The starting design is a 93-residue minibinder that lays its second strand alongside a strand of its target, a DUF2203 family protein from a Nitrososphaerales archaeon.

Target sequence, possibly one domain of the protein: MSESSVDKNRVQHLEERIKELEAKLAEAESKKETQLLKQKIAQLEATLSKYREELEVAKRKISEMQAPYRDVETKLKEIIGDTGEVTLQYGGYRILILDKHRFPWSQVVELVLDNHFETWLGKENKHLYMCCKPPSE

Starting binder sequence: QRRDRRSTRIAPTLESDPADPDRIWIFFRRVPAEDAGRGYPSAAEDPPLIRELARLLKAARDTQDPDRVLRAIGRILEVDPDELAELRRALRQ

The two are predicted to dock like this:
């Protein structure tokens, strides 16, 4: 019995087995890391989709709130003409009154009240203003 | 169903800034016109500004010093002396 010949063959076979197992282990670790990354990507994509949906709902609500607002602005500018200037502000209007004697006081007040705006007249820095805002509720 | 505008009136109120009593705001609101038969006299020749101011002052006079309110309105709207005199006369009736 030649131990030298048998031992050499055994060592070579084990070394090949070790290399095979090392390759399989490396492949398994790479697949596991890839699976974890895919799961994380899927979670982030689901979160992004939720935020996109919420954003579209918010945009539509803002558009619905602005629709009667845009009609009122157009009508205000038509009846006010050059007697004043209509400025769009967040949640309402500010009307600079340039000619108080020609300004259509009754028409403006009726228009904004018919559209359920709160309105008031005041003076700031020597300028006469009428402010119009929707009710807080 | 159409809302009848003749059953409501514009009822302005005067509010002042506590820190500056001469700074006044005129708020416009609709109210039920259950006593609408007692409206102010309206001459066709009265300027629109005087008619609106007379309504504002009469609606507010129960809660405000009339002379202070008249001065503040004159300051805000820069109403000339003749218009202010017409307004004072309209308020007495």
């Amino acid at each position: 019995m030649s131990e030298s010949s048998v031992d050499k063959n055994r060592v070579q076979h084990l070394e090949e087995r070790i290399k095979e197992l090392e390759a399989k282990l490396a492949e398994a670790e790479s697949k596991k890391e890839t699976q974890l990354l895919k799961q994380k990507i899927a979670q982030l994509e689901a979160t992004l989709s939720k935020y996109r949906e919420e954003l579209e709902v918010a945009k539509r609500k803002i558009s619905e709130m602005q629709a009667p607002y845009r009609d009122v602005e157009t009508k205000l500018k038509e009846i006010i003409g050059d007697t004043g200037e209509v400025t769009l502000q967040y949640g309402g209007y500010r009307i600079l009154i340039l000619d108080k004697h020609r300004f259509p006081w009754s028409q403006v007040v009726e228009l904004v009240l018919d559209n359920h705006f709160e309105t008031w007249l005041g003076k700031e820095n020597k300028h006469l203003y009428m402010c119009c805002k929707p009710p807080s509720e | 169903q159409r809302r009848d505008r003749r059953s409501t009136r514009i009822a302005p109120t005067l509010e002042s800034d506590p820190a500056d009593p001469d700074r006044i705001w005129i708020f416009f609101r609709r109210v039920p016109a259950e006593d609408a038969g007692r409206g102010y006299p309206s001459a066709a020749e009265d300027p629109p500004l005087i008619r609106e101011l007379a309504r504002l002052l009469k609606a507010a006079r129960d809660t405000q010093d009339p002379d202070r309110v008249l001065r503040a309105i004159g300051r805000i709207l820069e109403v000339d002396p003749d218009e202010l005199a017409e307004l004072r006369r309209a308020l007495r009736q």

All structures here are modeled, so read every effect on binding as a prediction rather than a measurement. Residues numbered 100 or above belong to the target, and all others mentioned belong to the binder.

The binder's Ile26 and Phe28 form backbone hydrogen bonds with target Leu121 and Thr119, while Trp25 and Phe27 rest against Trp120. Ile10 covers Val109 and Leu113 on a target helix, where Arg5 and Arg30 form salt bridges with Asp114. Arg23 pairs with Glu124, Leu77 meets Leu121 and Leu128, and Glu78 lies against Lys100. This design is the first running best.

Problem: How does a design with I10Y in the first strand and E83R in the fourth helix fare?

Solution: It is computed to be unfavorable. Ile10 sat against Val109 and Leu113, whereas Glu83 had no lasting target contact. Tyrosine may be too bulky for that hydrophobic patch, but the design cannot be placed reliably, so its new contacts are unknown.

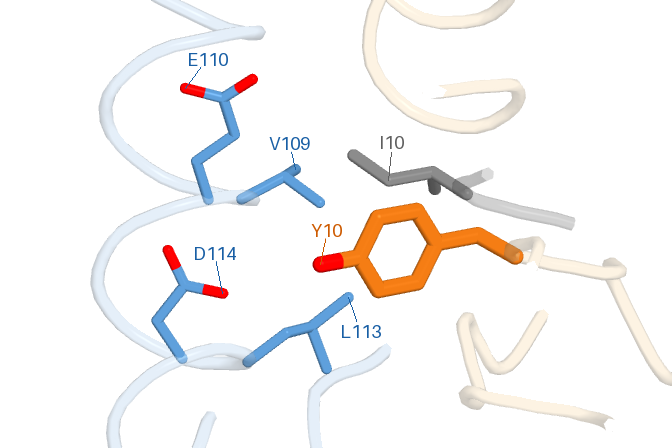
I10Y is shown with the old side chain in gray, the new one in orange, and target Val109, Glu110, Leu113 and Asp114 in blue. Only one of the repeated predictions is pictured each time, with dashes for its possible hydrogen bonds; a bond that most other predictions lack is treated as absent in the text.

Problem: What do I26V and F28K, both in the second strand, do?

Solution: They are predicted to impair binding, and no dependable pose emerges. Both original side chains touched Leu121, and Phe28 also met Val109 and Thr119. Shortening one and charging the other probably weakens this largely nonpolar packing.

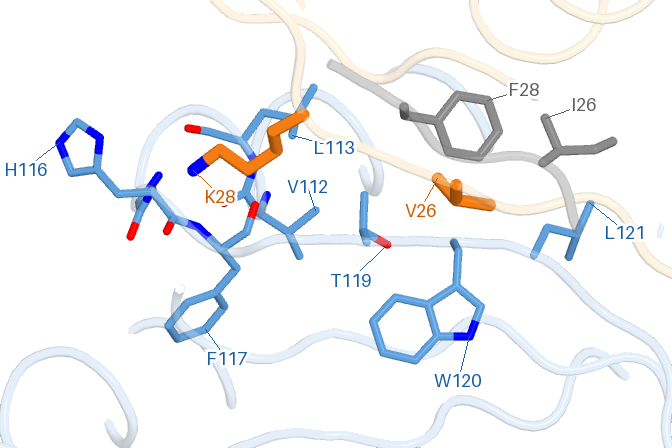
I26V and F28K are overlaid on the earlier pose near target Leu113, Thr119, Trp120 and Leu121.

Problem: What follows from R23F in a loop and E52D in the second helix?

Solution: The pair is computed to be unfavorable, leaving the binder's position uncertain. Phenylalanine cannot reproduce the salt bridge from Arg23 to Glu124, a plausible cost. Glu52 had no stable target partner, though its effect is not separated here.

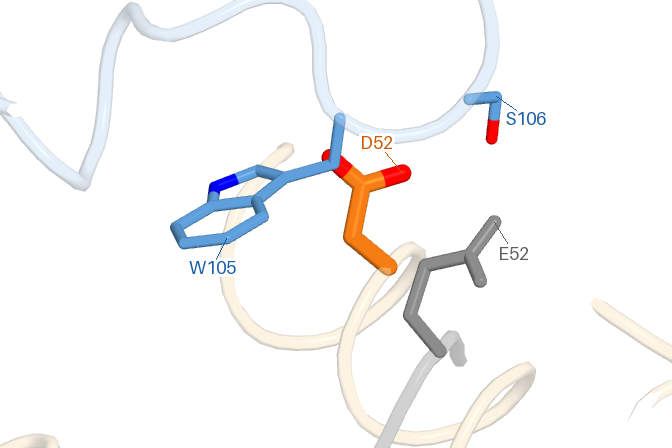
E52D is superimposed on the earlier pose beside target Trp105 and Ser106.

Problem: Suppose F28T is combined with L77D in the third helix. What happens?

Solution: Binding is predicted to be impaired, with no convincing arrangement of the complex. Phe28 and Leu77 both leaned on Leu121 and nearby hydrophobic residues. A small polar side chain and a carboxylate are likely poor covers for that surface.

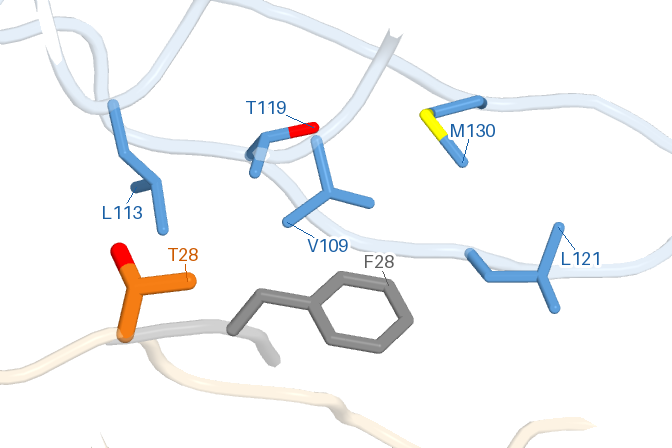
F28T is laid onto the earlier pose among target Val109, Leu113, Thr119 and Leu121.

Problem: How do I76P in the third helix and V79A in the following loop compare with the running best?

Solution: They are computed to be unfavorable, and the pose is unresolved. Neither original residue consistently touched the target, so contacts do not explain this. Proline lacks a backbone amide hydrogen and might distort the helix that presents Leu77.

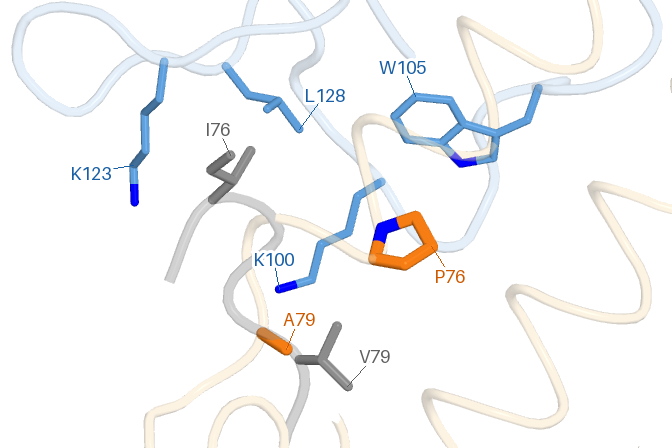
I76P and V79A appear on the earlier pose with target Lys100, Trp105, Lys123 and Leu128.

Problem: What is the effect of F27Y in the second strand together with E52V?

Solution: The design is computed to be about neutral, so the starting design remains the running best. Tyr27 keeps an aromatic ring against Trp120, and Val52, like Glu52, has no steady partner. The binder shifts, bringing Tyr40 onto Trp105 and Ser106 and Leu49 onto Lys100, without a clear net gain.

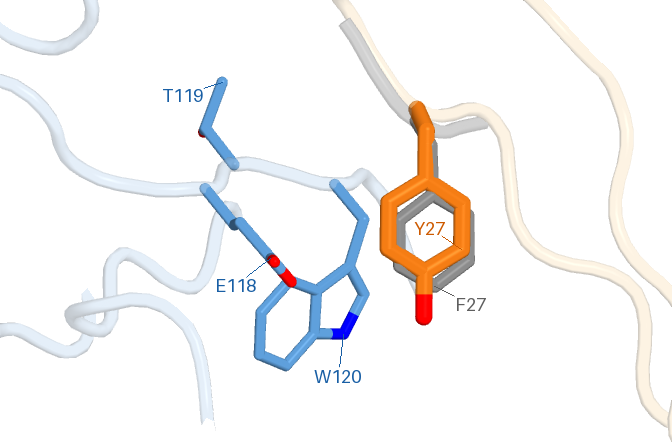
F27Y is shown beside target Glu118, Thr119 and Trp120.

Problem: How does the design respond to I26Q and F28E?

Solution: These changes are predicted to impair binding, and no trustworthy placement is found. Glutamine and glutamate could in principle keep the backbone hydrogen bonds to Leu121 and Thr119, which suggests that the strand also relies on hydrophobic side chains.

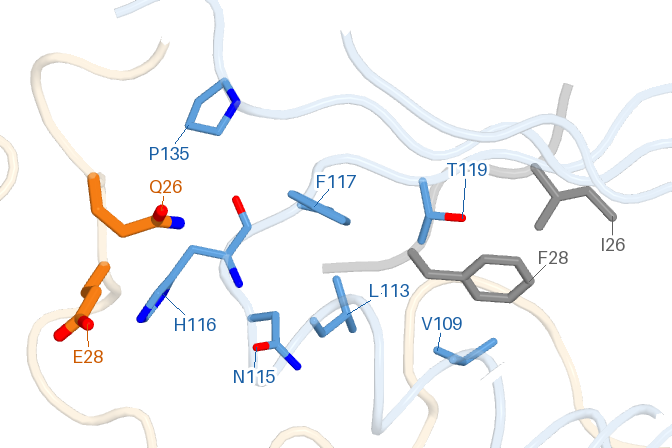
I26Q and F28E are overlaid on the earlier pose near target Val109, Leu113, Phe117 and Thr119.

Problem: What happens with F27R plus L49F in the second helix?

Solution: The pair is predicted to improve binding, and both changes enter the running best. Arg27 still lies against Trp120, as Phe27 did, while its charged tip adds a salt bridge to Glu118. Where Leu49 had no stable contact, the larger Phe49 reaches Lys100, His101 and Trp105. Arg5 also gains packing against Asp114. Either change, or both, could supply the benefit.

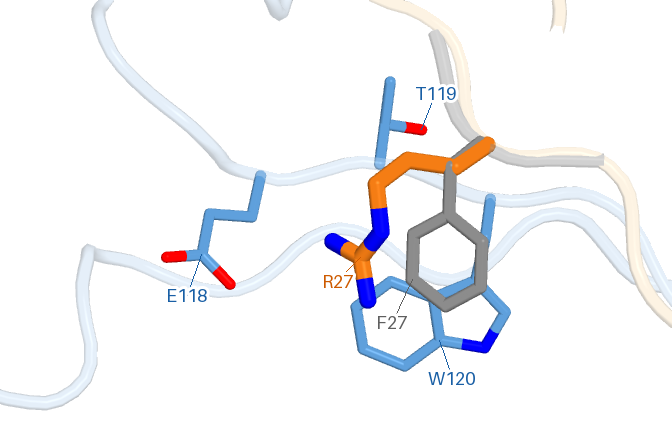
F27R is shown with target Glu118, Thr119 and Trp120.

Problem: On this new running best, what do I76T and the loop change E78K do?

Solution: They are computed to be unfavorable. In the running best, Ile76 now touches Leu121 and Gly122, and Glu78 has a backbone hydrogen bond to Lys100 and a salt bridge with Lys123. Thr76 loses its contacts, while Lys78 makes a backbone hydrogen bond to Lys123 but brings positive charge near Lys100, probably causing repulsion. The binder shifts: Trp25 gains Gly122 and Tyr129, but Phe49 leaves Lys100 and His101, and Leu77 loses its hydrogen bond to Lys100.

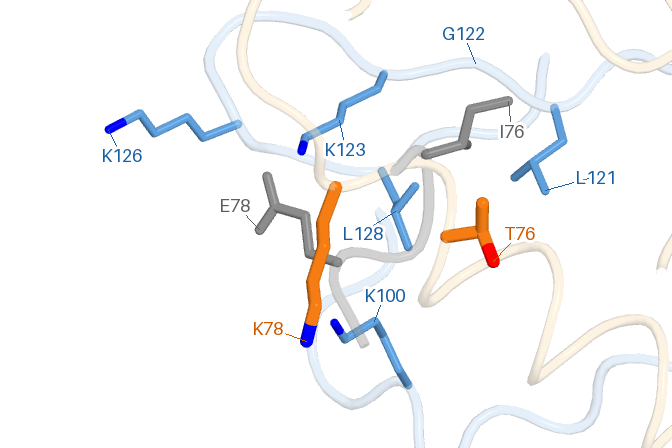
I76T and E78K are shown near target Lys100, Leu121, Gly122 and Lys123.

Problem: How does a design carrying I10N and E78Q fare?

Solution: It is predicted to impair binding severely and has no reliable pose. Asparagine puts a polar group where Ile10 covered Val109 and Leu113, and glutamine removes the charge that paired with Lys123. Both losses may contribute.

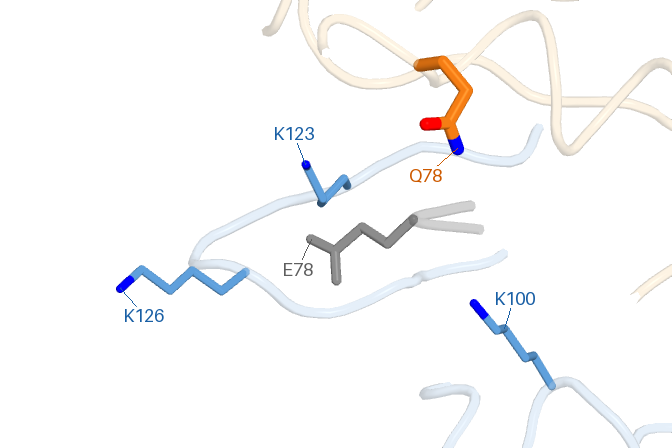
E78Q is laid onto the earlier pose by target Lys100, Lys123 and Lys126.

Problem: What results from R27E with E78Y?

Solution: The combination is computed to be strongly unfavorable, and its placement is uncertain. Neither new residue can keep the former salt bridge, from position 27 to Glu118 or from position 78 to Lys123. Glu27 may also repel Glu118.

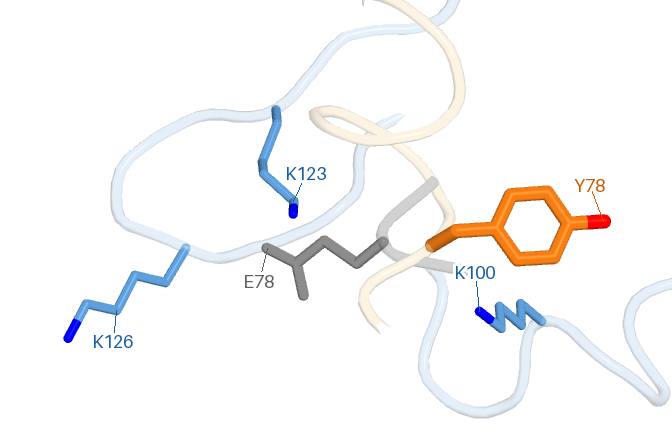
E78Y is shown near target Lys100, Lys123 and Lys126.

Problem: What if the third helix receives I76K and L77N?

Solution: Binding is predicted to be greatly impaired, with no well-defined complex. Ile76 rested on Leu121 and Gly122, and Leu77 on Trp105 and Leu128. Charged and polar replacements presumably suit this mostly nonpolar surface poorly.

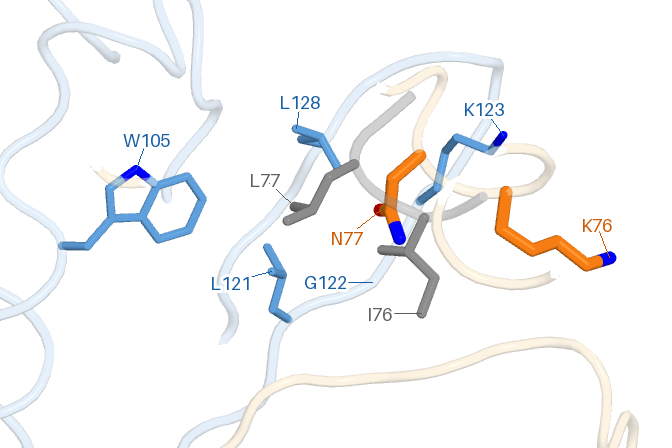
I76K and L77N are superimposed on the earlier pose with target Trp105, Leu121, Gly122 and Leu128.

Problem: How do F28M and E78R affect the design?

Solution: They are computed to be highly unfavorable, and the pose cannot be trusted. Methionine is hydrophobic but lacks the flat ring that met Val109, Thr119 and Leu121. Arginine reverses the charge beside Lys100 and Lys123, so methionine alone cannot be blamed.

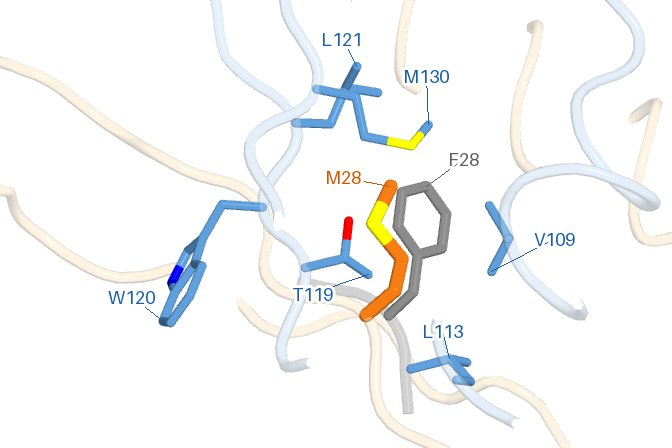
F28M is shown among target Val109, Leu113, Thr119 and Leu121.

Problem: What comes of I10L together with R30K in the second strand?

Solution: The changes are predicted to impair binding. Leu10 loses the contacts that isoleucine made with Val109 and Leu113, Lys30 fails to keep the salt bridge to Asp114, and Arg5 loses Asp114 too. Hydrophobicity and charge are preserved, so side-chain shape seems to matter along this target helix.

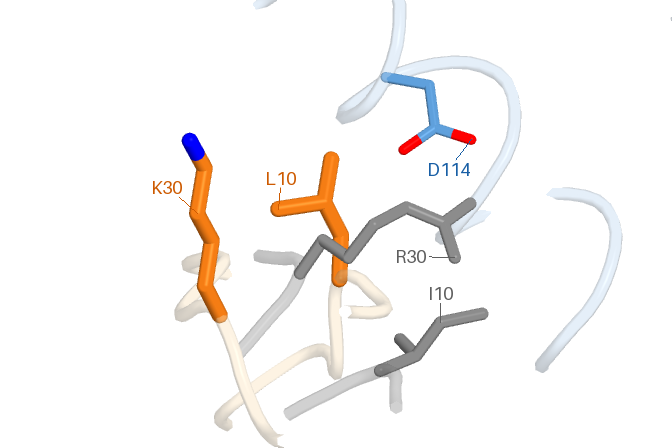
I10L and R30K are shown near target Asp114, with the old binder laid onto the new pose.

Problem: What do I24E in the second strand and E52D do together?

Solution: They are predicted to improve binding greatly, and both join the running best. Glu52 was by now touching Trp105 and hydrogen bonding to the backbone of Trp105 and Ser106. The shorter Asp52 keeps these contacts and adds packing and another hydrogen bond with Ser106, consistent with aspartate's aptitude for capping the start of a helix. Leu56 gains Trp105 and Ser106, and Arg30 gains Leu113, although Glu78 loses its packing against Lys123.

Glu24, like Ile24, only grazes Gly122. The contacts therefore point toward Asp52, but it is not isolated, and E52D was part of an unfavorable design when paired with R23F on the starting binder.

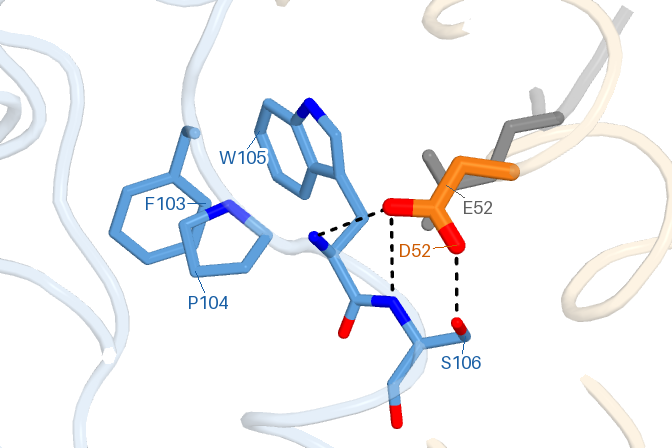
E52D is shown beside target Phe103, Pro104, Trp105 and Ser106.

Problem: From this running best, what is the effect of E24H and E78Y?

Solution: The design is computed to be very unfavorable. His24 loses a marginal contact with Gly122. Tyr78 merely brushes Lys100, giving up the hydrogen bond there and the salt bridge to Lys123, probably the larger cost. Ile26 and Phe28 gain Leu121 and Glu83 pairs with Lys100, but Arg30 leaves Leu113 and Phe49 leaves Lys100 and His101.

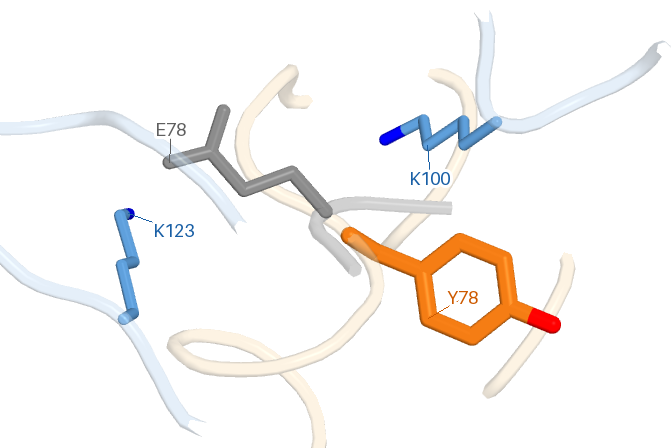
E78Y is shown with target Lys100 and Lys123.

Problem: How does a design with I10V and E78I compare?

Solution: It is predicted to impair binding sharply. The smaller Val10 keeps Leu113 but no longer reaches Val109. Ile78 makes only glancing contact with Lys100 and cannot pair with Lys123. Lost packing and lost charge pairing may both play a part.

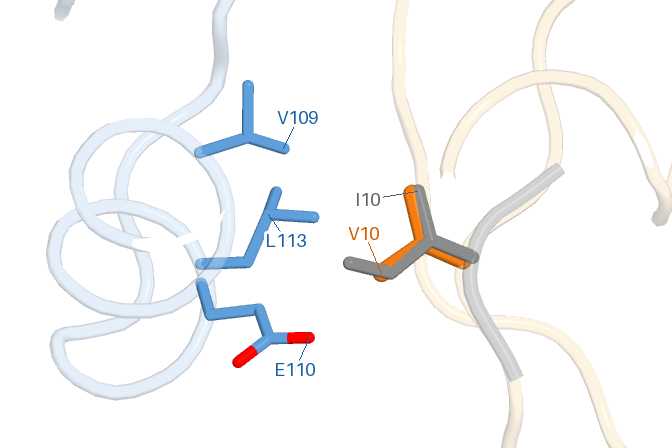
I10V is shown near target Val109, Glu110 and Leu113.

The overall best design carries I24E, F27R, L49F and E52D. It is predicted to bind far better than the starting design, and its interface is modeled with confidence.

Final binder sequence: QRRDRRSTRIAPTLESDPADPDREWIRFRRVPAEDAGRGYPSAAEDPPFIRDLARLLKAARDTQDPDRVLRAIGRILEVDPDELAELRRALRQ

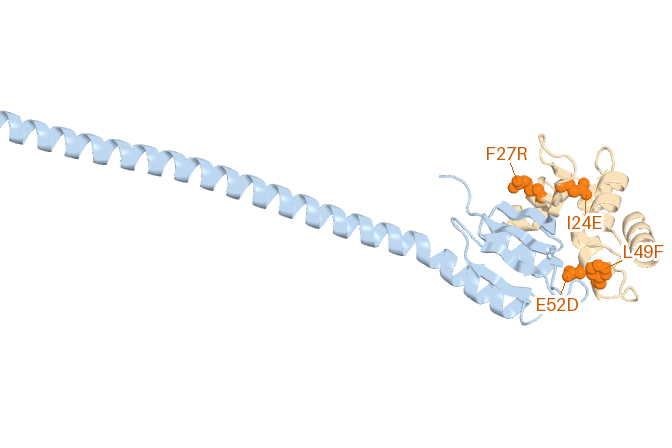
The whole final complex shows the target in pale blue and the binder in pale orange, with side chains that differ from the start as orange spheres.

The predictions favor a binder that pairs its strand with target Thr119 and Leu121 through positions 28 and 26 and surrounds that pairing with hydrophobic side chains. Ile10 and Phe28 cover the patch around Val109, Trp25 meets Trp120, and Phe49, Leu53, Leu56 and Leu77 gather around Trp105, with Ile76 nearby on Gly122.

Around this core, they favor matched polar groups: arginine at 27 for Glu118 and Trp120, arginines at 5 and 30 for Asp114, arginine at 55 for Glu110, aspartate at 52 for Trp105 and Ser106, and glutamate at 78 beside Lys100 and Lys123.

Because the changes came in pairs, preferences at single positions remain inferences. With that caution, the predictions argue against polar or charged residues at 26, 28, 76 and 77, replacing isoleucine at 10, an acid at 27, proline in the third helix, and removing or reversing the negative charge at 78.